Designing a minibinder against RsfS

A tryptophan on a helix, next to an isoleucine, was the landmark of this site on ribosomal silencing factor RsfS from Bacillota. The structures described here were computed, and every outcome is a prediction about binding rather than a measurement.

Target sequence: MTMQNNAIEIAKVLSEKKARDITVINIAEKSSFADFFINATAGSERQLSALLDFAEDKAAELGLEEKSVEGLHGSGWVLVDLGDIIINLFTAETRDKYTLDKIWSDCETIYIEEQREKDEIYER

Starting 88-residue minibinder: MSEEDRREAIEMIRSMANTVGGAEVTDEEFEELMRRLRGDYDEARRRYLEAGGEDEELEEELDDAFYKFLKNLYEAAAAVAREKRRRQ

Computed backbone of the complex, before any changes:
């Protein structure tokens, strides 16, 4: 399975779990340290933590070694280093504040389709 | 982009570089990289501020210089971190 396919599979899990603004950026020609970034936005710190867990589980299923996880509590940013793939999970405020997507805007970007939230009229 | 936002972006880049490189870049090492790489950004910032801080063309040039500076800083800092790890 190609590393691009692995990145897309992880990004699809993030989409299934309702992350927003999901991108896979091919940075292989611009970086010596990874081939792909996966960037995604969570609606809250709680969702960010859940998305992290889902992404880590999927990476493990794909046989990817998790080298490290870095997170700034209260900052709304978590980084997961999988070697050739780096995952960045943001809250919306953090995503907009740092504009990190612009740093690699000259790279090929794949935009992952977001899943629609379902509004249900069920008693809870 | 505020000056505080730029400072925080630089710190985030340092954190990314440490994580990806596998070792921690010291304050002295990072400040040296900053000095080496910041020239074009500093010049763009100086021109923007000297023009009154409202010139849209100069603001665009400043933003472009800043993002290039961040990319170069990330790559250089990650390389320093990786070399430190290799020497262990």
């Amino acid at each position: 399975m190609t590393m691009q396919n692995n990145a897309i599979e992880i990004a699809k899990v993030l989409s299934e779990k309702k992350a927003r603004d999901i991108t896979v950026i091919n940075i292989a020609e611009k970086s010596s340290f990874a081939d792909f970034f996966i960037n995604a936005t969570a609606g809250s710190e709680r969702q960010l933590s859940a998305l992290l867990d889902f992404a880590e589980d999927k990476a493990a299923e794909l046989g990817l070694e998790e080298k490290s996880v870095e997170g700034l509590h209260g900052s709304g940013w978590v980084l997961v280093d999988l070697g050739d793939i780096i995952i960045n999970l943001f809250t919306a405020e953090t995503r907009d504040k740092y504009t990190l997507d612009k740093i690699w805007s000259d790279c090929e970007t794949i935009y992952i389709e977001e899943q629609r939230e379902k509004d249900e009229i069920y008693e809870r | 982009m505020s000056e505080e936002d730029r400072r925080e972006a630089i710190e985030m880049i340092r954190s990314m570089a440490n994580t990806v490189g596998g070792a921690e870049v010291t304050d002295e090492e990072f400040e040296e990289l900053m000095r080496r790489l910041r020239g074009d950004y500093d010049e763009a910032r100086r021109r923007y501020l000297e023009a009154g801080g409202e010139d849209e063309e100069l603001e665009e040039e400043l933003d472009d210089a800043f993002y290039k500076f961040l990319k170069n800083l990330y790559e250089a800092a990650a390389a320093v971190a990786r070399e430190k790890r290799r020497r262990q």

That tryptophan, target W104, lay against K71 and Y74 of the binder's third helix. Further along this helix, binder E75 hydrogen-bonded to the target loop containing S31, S32 and F33. The binder's first helix laid M12, S15 and M16 against a second target tryptophan, W77, on a strand. Each design below introduced changes into the best binder so far, the incumbent, and was compared with it.

1. Y41E was predicted to bind better than the starting design, and became the incumbent. The position lay on the binder's second helix, where neither tyrosine nor glutamate kept up any contact with the target, so the contacts did not explain the gain.

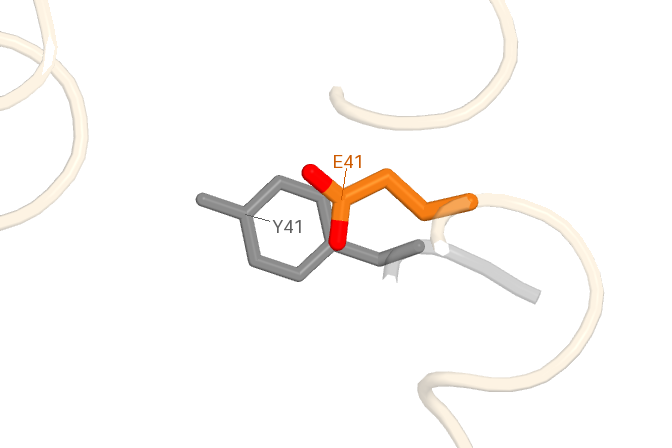
Y41E, with the old side chain gray and the new one orange; target residues, blue in close-ups, are too distant to appear here. Dashes in these pictures mark polar contacts in a single prediction; the text follows the consensus of the predictions, so the two can differ.

2. A78M was predicted to be tolerated, and the incumbent stayed. Like alanine, methionine at this third-helix position rested on target F33. Meanwhile binder V20 left F33 and met target L79, so the longer side chain seemed to redistribute the packing without adding to it.

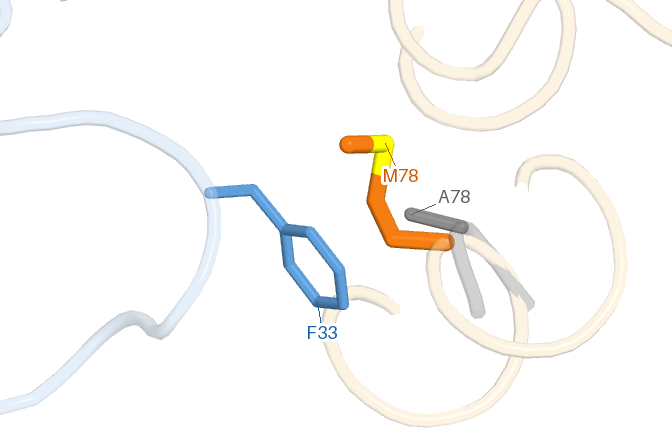
A78M beside target F33.

3. With E8Q/T19M, the modelled interface was about as good as before, and neither first-helix change was kept. Binder Q8 still touched target K97 but lost the salt bridge to it and the contact with target Y98. Binder M19 retained threonine's contact with target E70 and also reached W77 and L79. The added packing may have offset the lost charge pair.

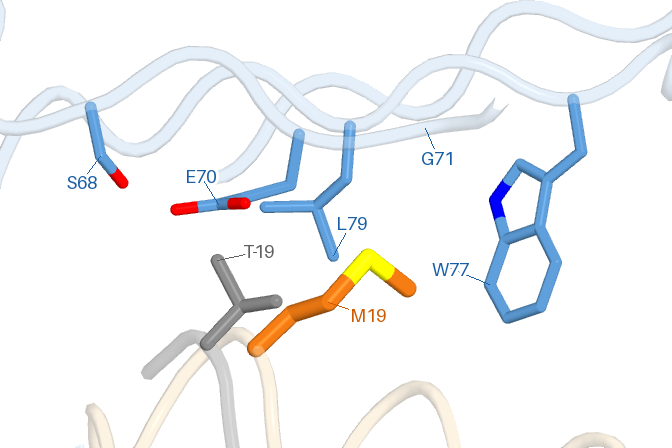
T19M with target S68, E70, G71, W77 and L79.

4. E8D/L70I/K71Q improved the modelled interface, and all three changes were carried forward. Binder Q71 stayed against target W104, replaced lysine's salt bridge to target D106 with a hydrogen bond, and also bonded to the backbone of target I103. Binder I70 touched I103 as leucine had, while D8 lay against target K97 without the former salt bridge. The backbone bond, well suited to glutamine's amide, was a plausible source of the gain, but no design isolated it.

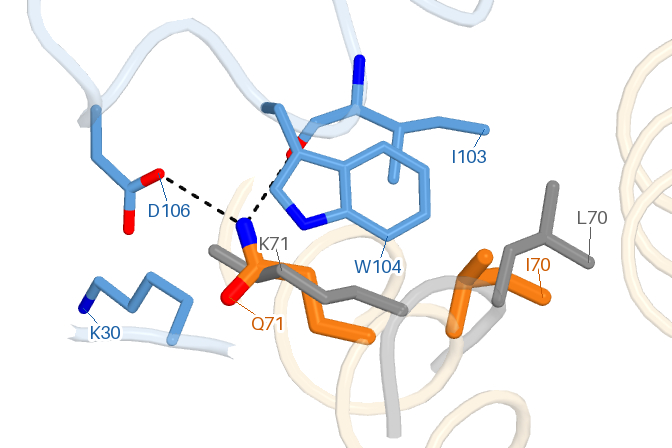
K71Q and L70I with target K30, I103, W104 and D106.

5. S15I/M16Y/Y67I was predicted to bind far more weakly. Binder I15 added target L72 to the existing W77 contact. Y16 kept methionine's target neighbours F37, W77, L79 and L100 and hydrogen-bonded to N88, whereas binder I67 only grazed target K102 and I103, against which tyrosine had rested. A rigid, polar ring may have fitted poorly where flexible methionine had been, although the contacts alone did not account for so large a loss.

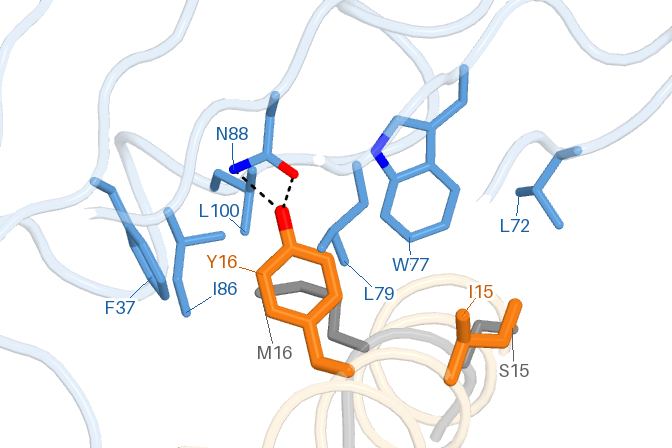
M16Y and S15I among target residues including F37, L72, W77, L79 and N88.

6. The modelled interface deteriorated sharply with M12V/M16L. Binder V12 held on to target W77 and Y98 but no longer reached L100. Binder L16 gave up target F37, W77, L79 and L100 for W104, and binder S15 came off W77. Both replacements were hydrophobic, which suggested that this surface needed methionine's length and unbranched shape at one or both positions.

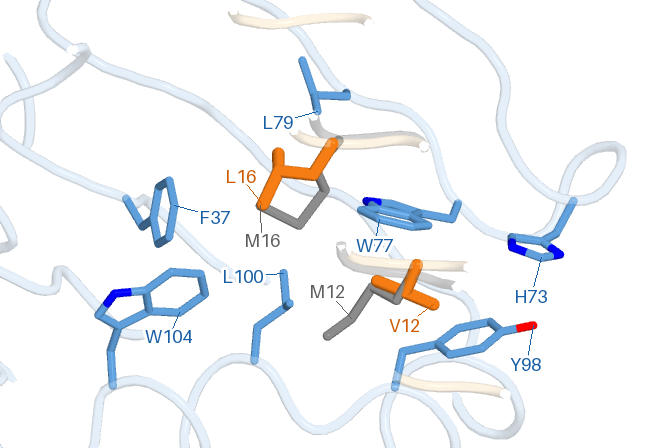
M16L and M12V with target residues including F37, W77, Y98, L100 and W104.

7. S15M/V20F/E75Q was predicted to be severely damaging. In the incumbent, binder S15 touched target W77, V20 sat against target F33 and I86, and E75 hydrogen-bonded to the target's S31 loop. The new design could not be placed reliably on the target, so neither the added bulk nor the lost charge could be singled out.

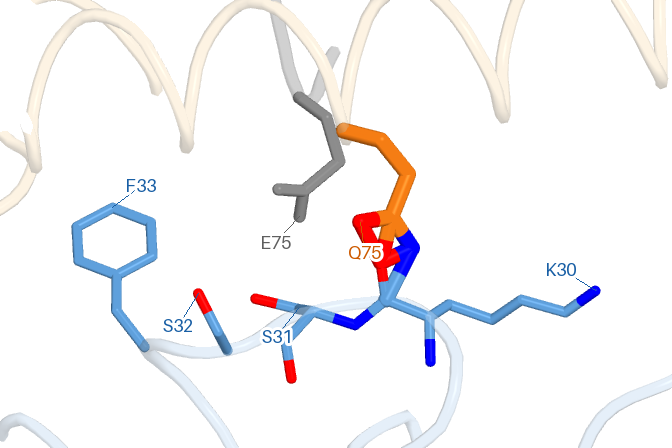
E75Q beside target K30, S31, S32 and F33.

8. S15V/Y67I left predicted binding essentially unchanged and was not adopted. Valine touched target W77 as serine had, binder I67 again only brushed target K102, I103 and S105, and binder E11 gained a hydrogen bond to target Y98. Unless valine was compensating, the ring of binder Y67 was dispensable, which shifted suspicion for design 5 towards its first-helix changes.

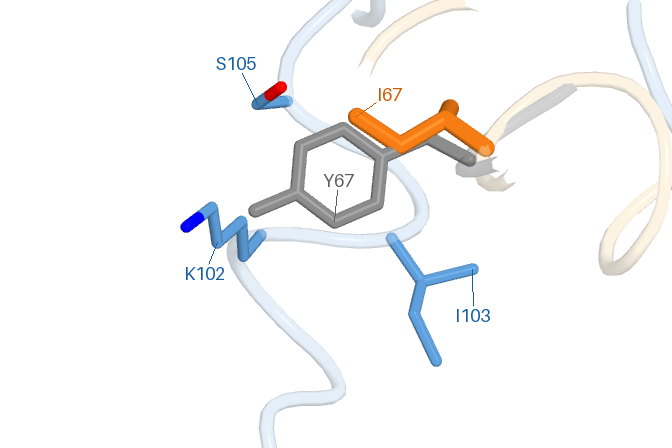
Y67I with target K102, I103 and S105.

9. M12H/M16Y was predicted to bind far worse. The two methionines had together covered target F37, W77, L79, Y98 and L100, and with rings in their place no dependable binding arrangement emerged. Stiffer, more polar side chains probably suited this hydrophobic patch badly, though there were no reliable new contacts to inspect.

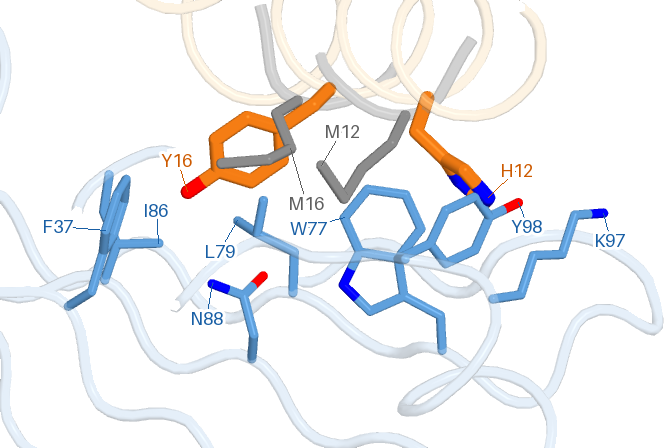
M16Y and M12H laid onto the earlier design's pose, with target residues including F37, W77, L79 and Y98.

10. For E11V/M12L/A78M, the prediction was much weaker binding. Binder position 11 had no lasting target contact before or after, and L12 kept methionine's target partners W77, Y98 and L100. Binder M78 sat on target F33 while V20 shifted from F33 to target L79 and D81. Since A78M alone had been tolerated earlier, the branched leucine was a reasonable suspect, but its contacts showed no defect and the combination could have been responsible.

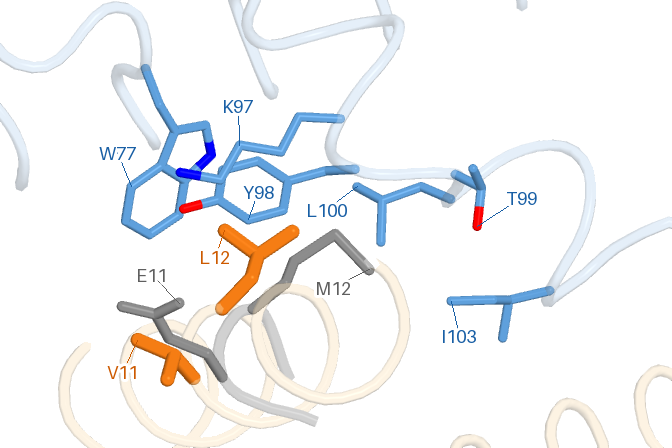
M12L and E11V with target residues including W77, K97, Y98 and L100.

11. Q71M/Y74M was predicted to be damaging. Binder M71 touched target K30 and W104 but could not reproduce glutamine's hydrogen bonds to target D106 and the I103 backbone. Binder M74 kept tyrosine's contact with W104 and added target F33, which binder E75 vacated. The missing hydrogen bonds offered one explanation, and the missing aromatic ring another.

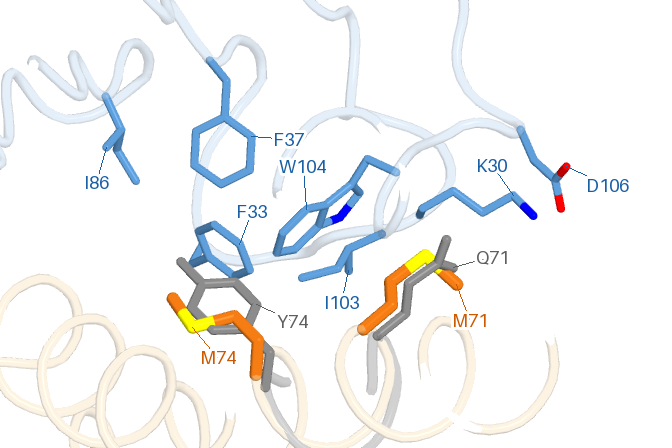
Q71M and Y74M with target residues including K30, F33, I103, W104 and D106.

12. S15V/Y74F was predicted to bind more tightly and took over as the incumbent. Binder V15 reached target L72 as well as W77. F74 stayed against target W104, which binder I13 now also touched. Each change removed a hydroxyl beside hydrophobic target residues, plausibly making burial less costly. Valine had brought no net gain in design 8, but it had a different partner there, so the credit belonged to the pair.

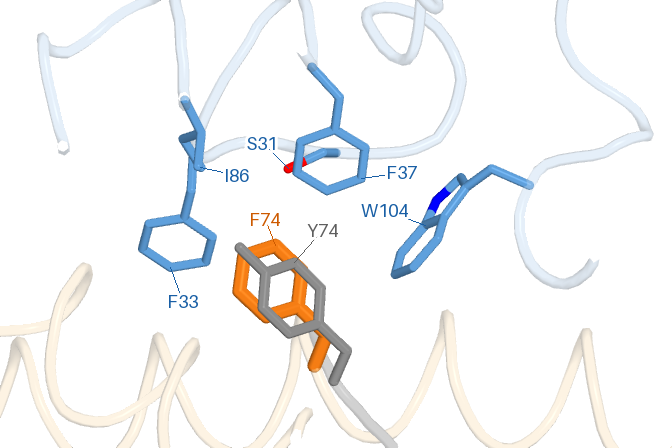
Y74F with target S31, F33, F37, I86 and W104.

13. With E75T alone, the modelled interface deteriorated. Glutamate had hydrogen-bonded to target S31 and the backbone of S32 while lying against S31 and F33. Threonine exchanged all of this for a hydrogen bond to the backbone of target K30. It was polar, but apparently too short to engage the loop in the same way.

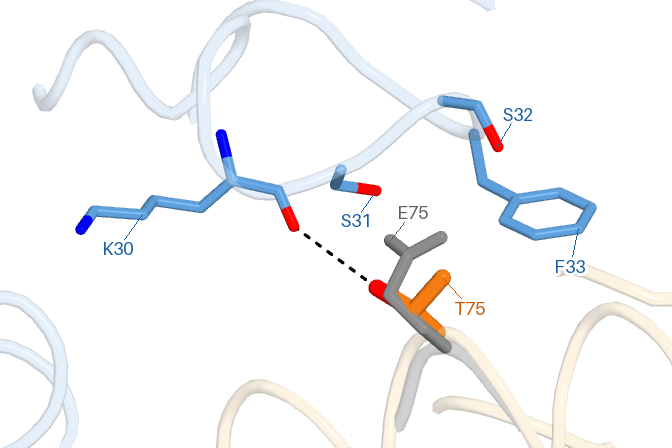
E75T beside target K30, S31, S32 and F33.

14. Y67F/E75I was predicted to bind much worse. Binder F67 preserved the contacts with target K102 and I103 and added T99. Binder I75 lay against target K30 and W104, with none of glutamate's hydrogen bonds to the loop. Their loss seemed the likelier cause, and new contacts from binder F74 to target F33 and F37 did not make up the difference.

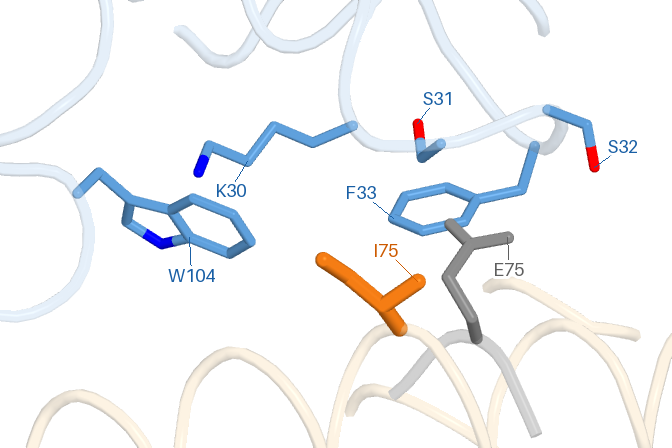
E75I with target K30, S31, S32, F33 and W104.

15. E75L was predicted to be highly damaging on its own. Leucine found plenty to touch, namely target K30, S31, F33 and W104, but its side chain could not hydrogen-bond to the loop. Binder K68 also came close to target K30, bringing positive charges together. Taken with the threonine and isoleucine designs, this suggested that the loop needed both the reach and the polar tip of glutamate.

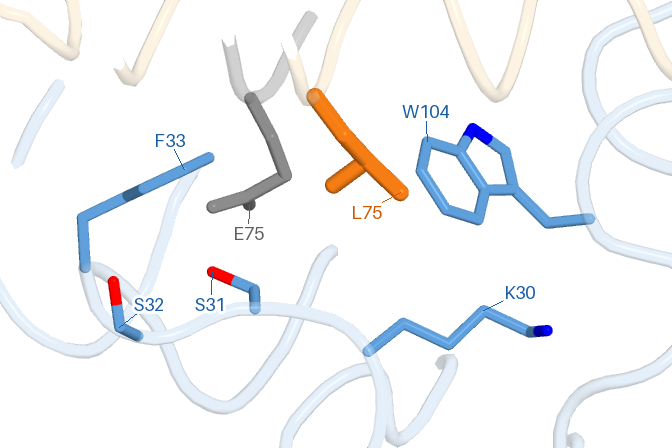
E75L with target K30, S31, S32, F33 and W104.

16. A79F made no appreciable difference to the modelled interface, and the incumbent stood. Alanine at this third-helix position had scarcely reached target F33, and phenylalanine did no more. There was apparently room for a ring, but little for it to bury.

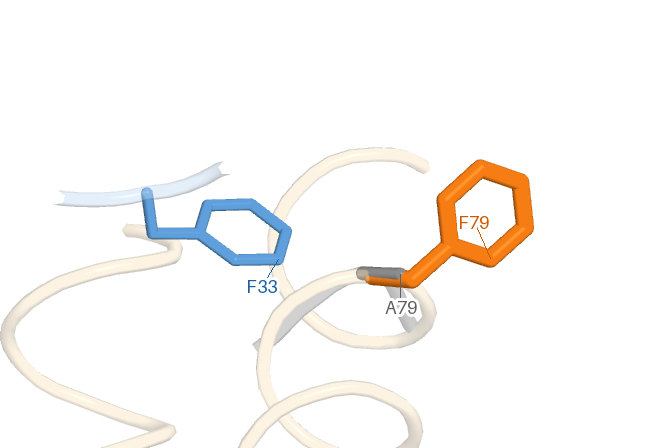
A79F near target F33.

17. T19N/Y67A/Q71W caused a large deterioration in the modelled interface. Binder N19 kept target E70 and L79 and added a hydrogen bond to S68, while binder A67 retained target I103 but lost K102. Binder W71 spread across target I27, K30, F37, I103 and W104, keeping the backbone bond to I103 but losing the bond to D106. Binder I13 also came away from W104. The bulky indole may have disturbed the seating of the helices, though its effect could not be separated from the other changes.

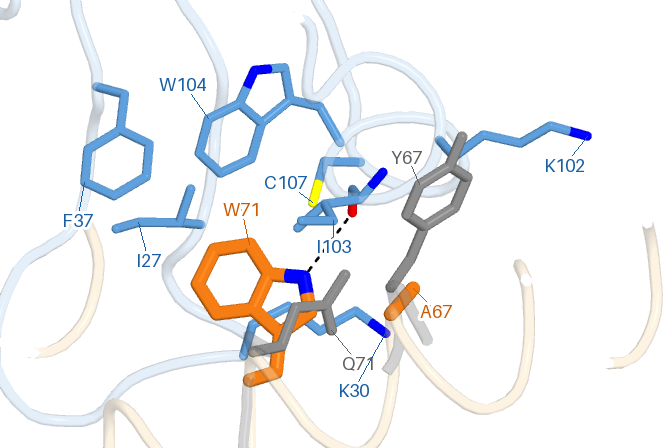
Q71W and Y67A with target residues including I27, K30, F37, K102, I103 and W104.

18. A78F was predicted to bind far more weakly. The ring kept alanine's contact with target F33 and extended to I86. Nearby, binder V20 and F74 gained contacts, but along the first helix D8 lost target Y98, I13 lost target W104 and M16 lost target F37. Flexible methionine had been tolerated here in design 2, so the rigid ring may have acted as a wedge, improving local packing at the expense of the wider fit.

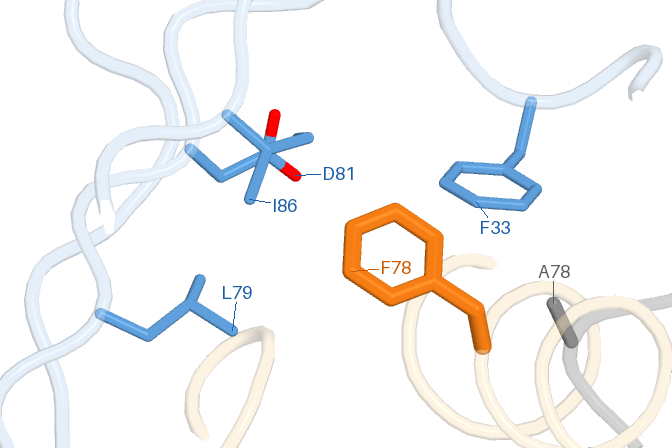
A78F with target F33, L79, D81 and I86.

19. M12D/V15Y/M16W was predicted to bind far worse. The original side chains had all gathered around target W77, and the new design had no trustworthy placement on the target. A carboxylate facing a hydrophobic patch and two large rings in close quarters were all plausible liabilities, but their contributions could not be told apart.

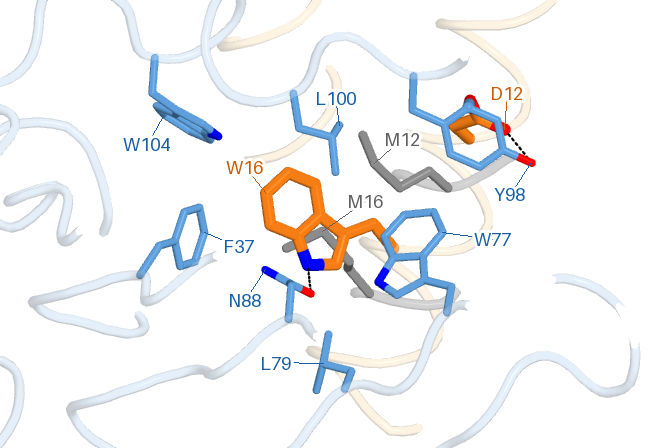
M16W and M12D with target residues including F37, W77, L79, Y98 and L100.

The best binder overall was design 12, which carried E8D/S15V/Y41E/L70I/K71Q/Y74F. It was predicted to bind far better than the starting design, and its interface was modelled with confidence.

Final sequence: MSEEDRRDAIEMIRVMANTVGGAEVTDEEFEELMRRLRGDEDEARRRYLEAGGEDEELEEELDDAFYKFIQNLFEAAAAVAREKRRRQ

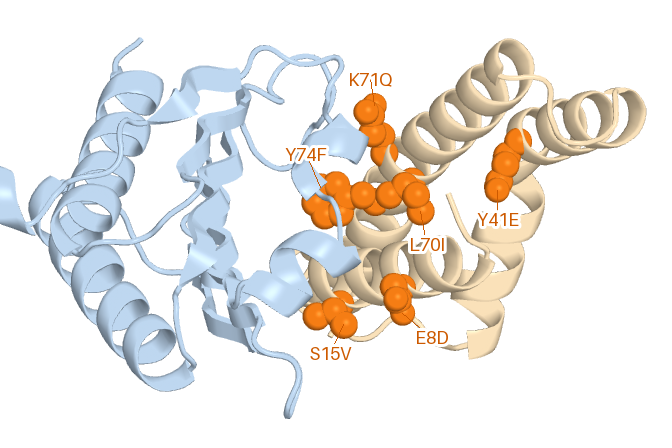
The final complex, with the target pale blue, the binder pale orange and the side chains that differ from the start shown as orange spheres.

On the binder's first helix, the predictions favored flexible hydrophobic side chains around target W77. Binder M12 reached target Y98 and L100, M16 reached target F37 and L79, and the smaller V15 and V20 filled in beside them. Every design that replaced either methionine fared far worse, although each also carried another change.

On the third helix, they favored binder I70 against target I103, F74 against target W104, and Q71 hydrogen-bonding to target D106 and the I103 backbone, all introduced in combinations. The clearest single preference was for binder E75, whose long polar side chain bonded to target S31 and S32. Binder position 78 was best left small, position 79 and probably 67 were more forgiving, and E41 helped for no evident reason. The predictions argued against shortening E75 or making it hydrophobic, putting a ring at position 78, and placing branched, charged or aromatic residues at 12 and 16. Extra contact was a poor guide when it came at the cost of the methionine packing or the existing hydrogen bonds.